A patch of protein surface built from helices and short loops poses an awkward chemical problem. Alanine, glycine, leucine and proline offer greasy surface to cover, while nearby glutamines, glutamates and a lysine need water or a polar partner. A binder has to accommodate both. Here the target is a muconolactone isomerase domain-containing protein from a Dehalococcoidia bacterium, and the binder is a nanobody.

Target sequence: MASGASRRPYGSLPTSRPGVTGPERGVAGVLFSVRLVSRQPADLDAEAWQGVVAQQLAATKALRDEGKIKAIYRETGSGVLAIFDVTDAAEMDQILAGLPMGRYFSSVSANAIWDMGPALENA

Starting nanobody: EVQLVESGGGVVQPGGSLRLSCVASRITFSDYIMAWYRQTPGNQRDWLATIFINGFASYADSVKGRFTVSRDNAKNTVYLQMNSLRPEDTALYYCRDISGDYWGQGTLVTVSS

The structures are computed, and every statement about binding is a prediction drawn from a modeled interface, with nothing measured. Numbering runs sequentially along each chain rather than by an antibody scheme. Mutations are always in the binder, and each design is built on and compared with the reference, the best design so far.

At the start, the binder's CDR2 lies against target E91, Q94, I95, A97 and G98 and hydrogen-bonds to E66. CDR1 meets target Q55 and P100, and CDR3 meets Q55, A58 and A59.

The first design, I53->L + S58->L + S99->G, is predicted to strengthen binding. Position 53 keeps its backbone hydrogen bond to target G98. Position 58 trades a hydrogen bond to target E66 for contact with K68, while position 99 gives up its bond to target Q55 and only grazes A58. Exposed hydrogen bonds compete with water and may be cheap to lose, but no single mutation can take the credit. This becomes the reference.

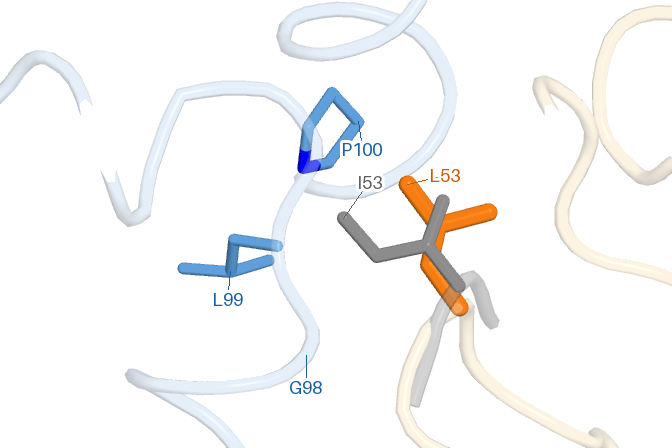
I53->L beside target G98, L99 and P100, with the old side chain gray, the new one orange and the target blue. Only one of the repeated predictions is pictured each time, with dashes for its possible hydrogen bonds; the text follows the consensus of the predictions, so the two can differ.

I98->V, in CDR3, is also predicted to strengthen binding. Isoleucine rested on target A58 and A62. Valine keeps A58 and makes a backbone hydrogen bond to Q55, while binder I33 gains contact with target A58 and A59. The shorter side chain may let the loops settle closer to the helix, and it is carried forward.

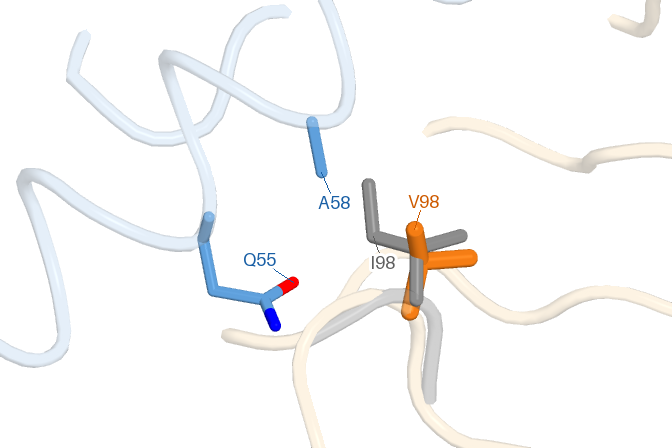
I98->V near target Q55 and A58, with the old binder laid onto the new pose.

With L53->I + L58->S + D101->T, predicted binding weakens sharply. In the reference, binder L53 covers target G98, L99 and P100, and binder L58 spans A62, L63, E66 and K68. Isoleucine keeps the backbone bond but rests only on P100, and serine scarcely reaches the target. Binder I33 also loses its bond to target Q55. Position 101 has no lasting contact either way, so lost packing is the likelier cause.

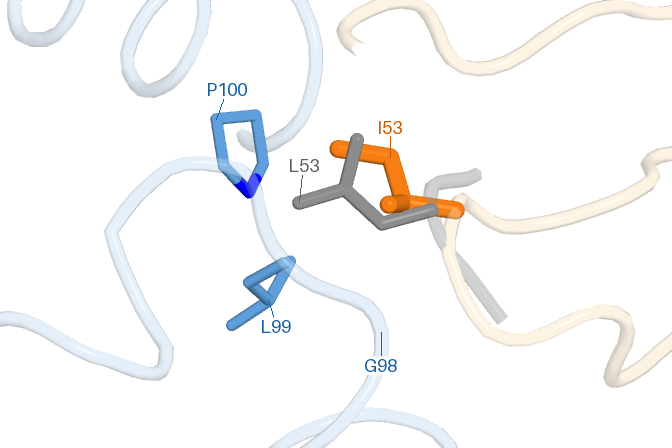
L53->I beside target G98, L99 and P100.

N54->M is predicted to weaken binding greatly. This CDR2 asparagine hydrogen-bonds to the backbone of target Q94 and lies against A97 and G98. Methionine cannot donate that bond, which may be why no reliable complex emerges.

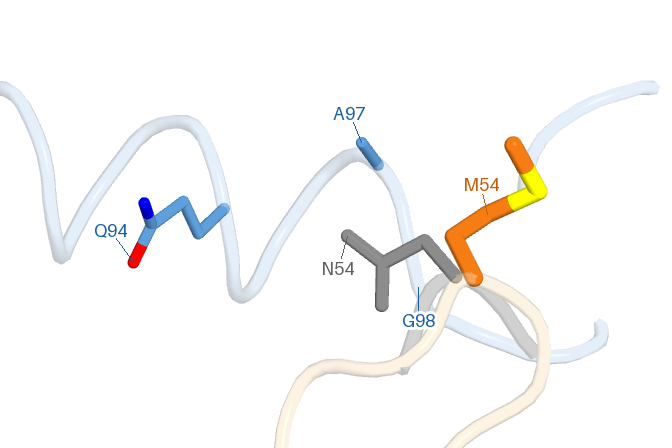
N54->M with target Q94, A97 and G98.

For I33->S, in CDR1, the prediction is much weaker binding. Isoleucine touches target A58, A59 and P100 and bonds to Q55 through its backbone, whereas serine holds no consistent contact. The nanobody repositions and its L53 loses the bond to target G98, suggesting that I33 braces the neighboring loop.

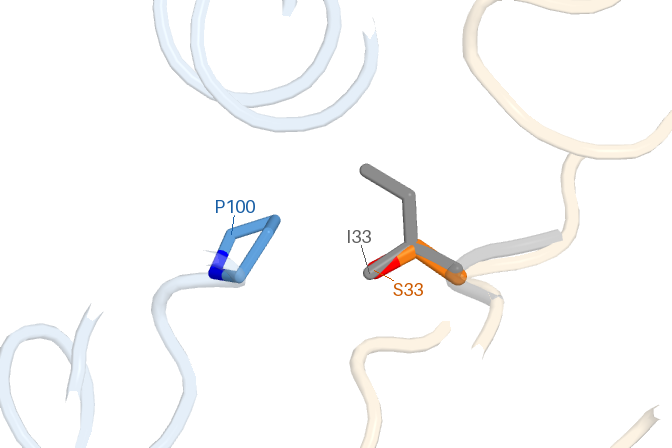
I33->S near target P100, with the old binder laid onto the new pose.

L58->I + G99->Y is predicted to weaken binding substantially. Isoleucine retains target A62 and E66 but misses L63 and K68. Tyrosine finds target G51, A54 and Q55, where glycine had little contact. The new surface does not rescue the pair, though either mutation could be responsible.

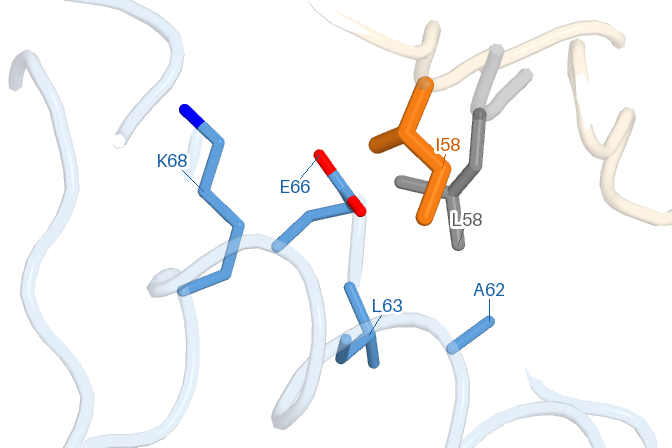
L58->I among target A62, L63, E66 and K68.

N54->K + F56->D + L58->P brings a steep fall in predicted binding. No dependable pose remains to inspect. The mutations remove the asparagine's bonding group, put an acid where phenylalanine lay against target E91 and I95, and constrain the CDR2 backbone with proline. Any of these could be costly.

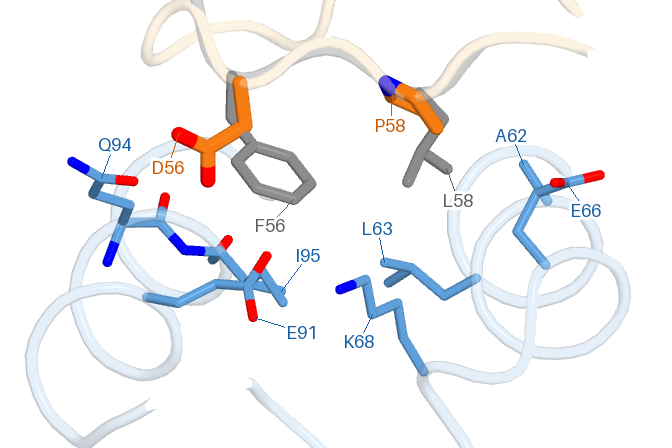
L58->P and F56->D, laid onto the reference pose, near target A62, L63, E66, K68, E91 and I95.

F52->D is predicted to weaken binding severely, leaving the docking uncertain. The CDR2 phenylalanine sits among target A59, L63, G98 and L99. Burying a carboxylate in such nonpolar surroundings would strip away its water with no charged partner in return.

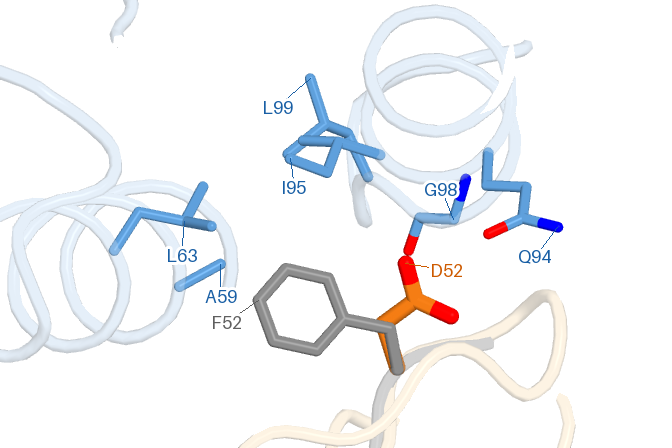
F52->D, laid onto the reference pose, near target A59, L63, G98 and L99.

Under L58->Y, predicted binding weakens markedly. Tyrosine keeps target L63, E66 and K68 and even hydrogen-bonds to E66, but it loses A62. Leucine's fit to this patch seems to be worth more than a polar bond.

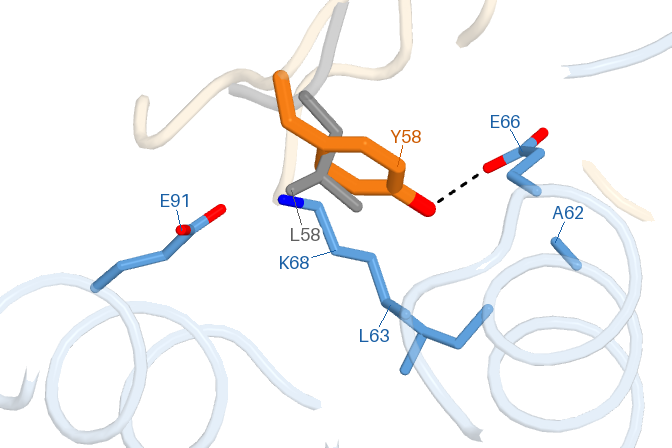
L58->Y near target A62, L63, E66 and K68, with the old binder laid onto the new pose.

N54->F + G99->S is predicted to make binding far weaker, and yields no trustworthy complex. Serine replaces a glycine that only brushes the target, while phenylalanine removes the amide that bonds to target Q94. The result with methionine makes position 54 the stronger suspect.

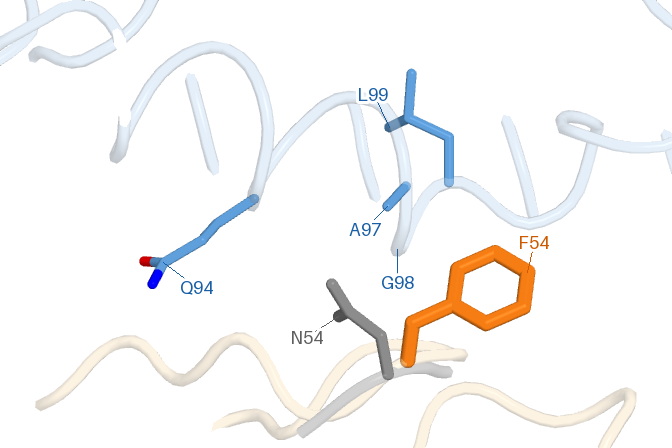
N54->F, laid onto the reference pose, near target Q94, A97 and G98.

F56->K, in CDR2, is predicted to weaken binding by a wide margin. Lysine still touches target E91 and I95 and adds a salt bridge to E91, so the contacts alone do not explain the loss. A flexible, charged chain may cover I95 less well than a flat ring.

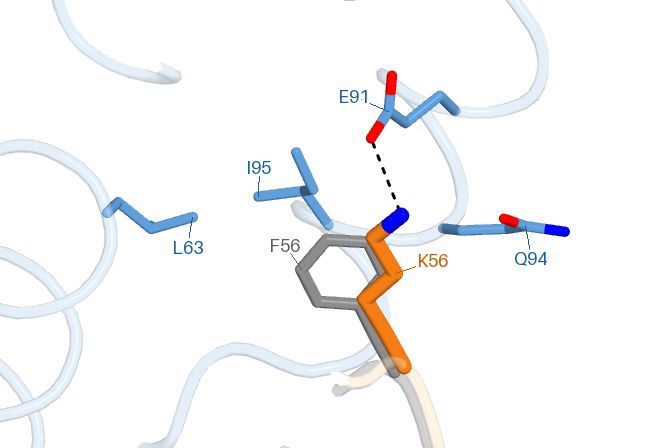
F56->K beside target E91, Q94 and I95.

Predicted binding also weakens greatly with F56->L. Leucine keeps target I95 and exchanges E91 for Q94, while binder L53 loses its hold on target G98 and P100, backbone bond included. Being hydrophobic is apparently not enough here, and the ring may help seat the whole loop.

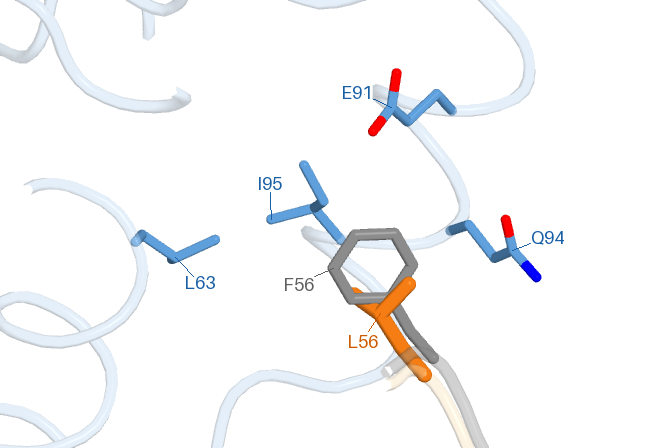
F56->L beside target E91, Q94 and I95.

Y59->F + G99->P leaves predicted binding about the same. Either ring at binder position 59 only skims target E66. Proline adds contact with target A54, Q55 and A58 without evident benefit, so the reference stays.

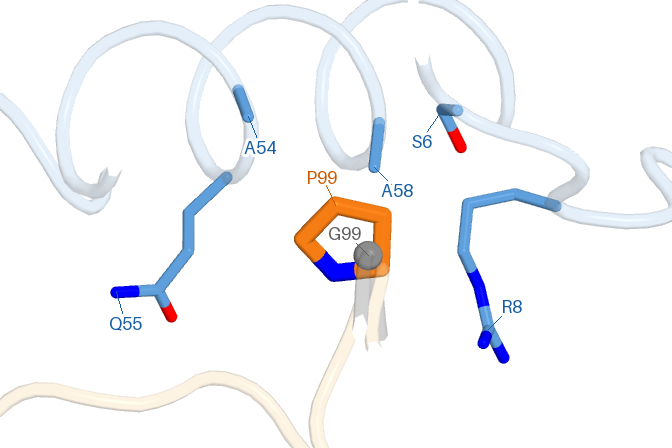
G99->P near target A54, Q55 and A58, with the old binder laid onto the new pose.

L53->I + L58->S is predicted to weaken binding heavily. Serine regains its hydrogen bond to target E66, but the nanobody moves, position 53 loses its backbone bond to target G98, and binder I33 loses its bond to Q55. The earlier drop therefore does not require D101->T. The leucines matter as a pair, although their shares remain unresolved.

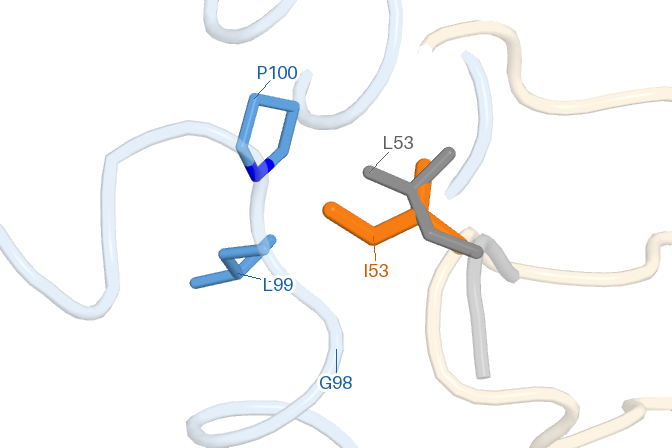
L53->I near target G98, L99 and P100, with the old binder laid onto the new pose.

Y32->L + L53->F + L58->P greatly weakens predicted binding, and no convincing arrangement is found. It replaces the tyrosine lying on target Q55 along with both CDR2 leucines, so the cause cannot be isolated.

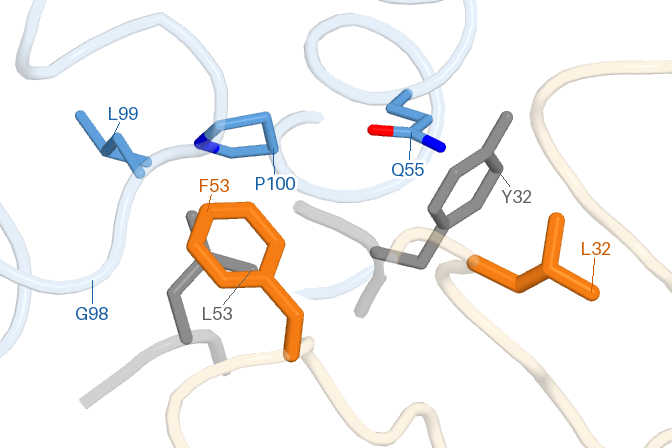
L53->F and Y32->L with target Q55, G98, L99 and P100.

For F56->L + L58->F, binding is predicted to weaken considerably. Position 56 retains only target I95, and the ring at 58 misses target A62, just as tyrosine did. Since F56->L is costly alone, the second mutation's share is unclear.

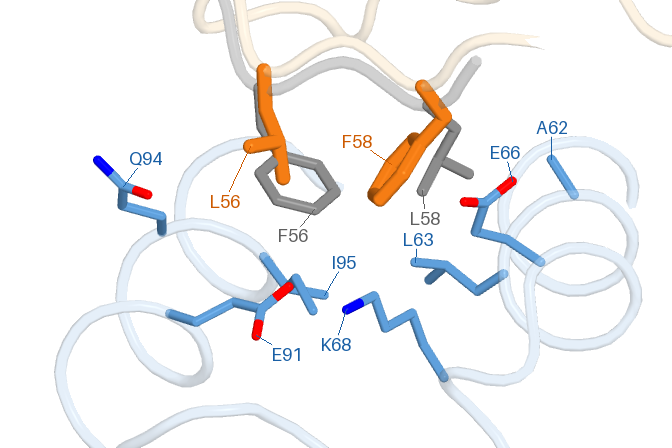
L58->F and F56->L near target A62, L63, E66, K68, E91 and I95.

Y32->S + F52->L is predicted to strengthen binding. Serine largely withdraws from target Q55. Leucine keeps target A59 and G98, trading L63 and L99 for I95. Elsewhere, binder T50 meets target A62, binder D97 hydrogen-bonds to Q55, and framework K64 forms a salt bridge with E66. Smaller side chains may allow a closer fit, though neither mutation is tested alone. Both are kept.

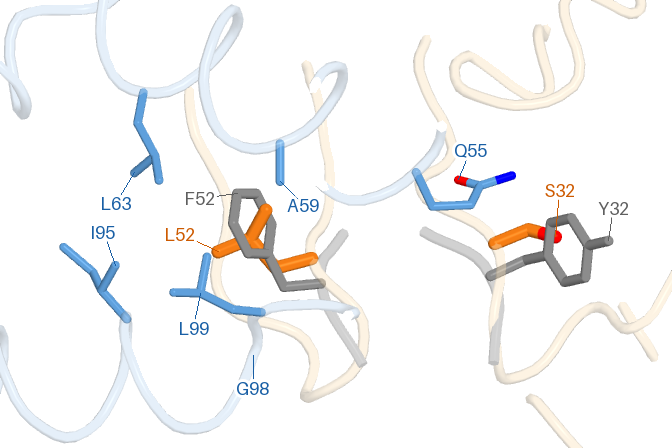
F52->L and Y32->S with target Q55, A59, L63, I95, G98 and L99.

This last design is the best overall, with a confidently modeled interface and much stronger predicted binding than the start. It carries Y32->S + F52->L + I53->L + S58->L + I98->V + S99->G.

Final nanobody: EVQLVESGGGVVQPGGSLRLSCVASRITFSDSIMAWYRQTPGNQRDWLATILLNGFALYADSVKGRFTVSRDNAKNTVYLQMNSLRPEDTALYYCRDVGGDYWGQGTLVTVSS

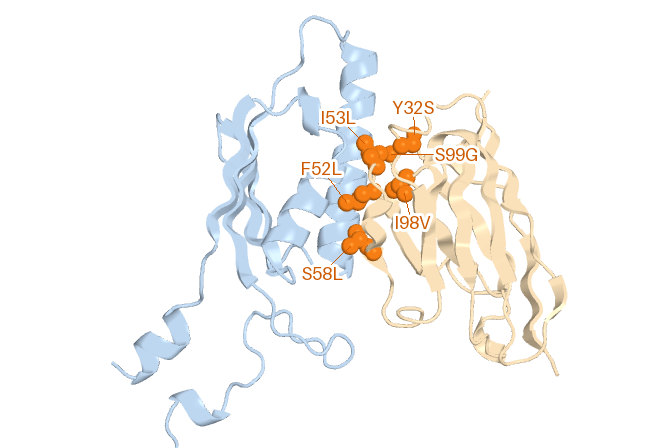
The final complex, with the target pale blue, the binder pale orange and the side chains that differ from the start as orange spheres.

For this target, the predictions favor closely fitted nonpolar side chains, mostly in CDR2, anchored by hydrogen bonds to the target's backbone. On the binder, that means I33 against target A59 and P100, a hydrophobic residue such as leucine at 52, and L53 with its backbone bonded to target G98. It also means N54 bonded to the backbone of target Q94, an aromatic F56 over I95, L58 across A62, L63, E66 and K68, and a compact valine at 98 against target A58. Binder positions 59 and 99 look more tolerant, at least of phenylalanine and proline together. The predictions disfavor charge at 52 or 56, shrinking 33 to serine, replacing N54, and giving up well-fitted packing at 56 or 58 for a salt bridge or hydrogen bond to the target's glutamates.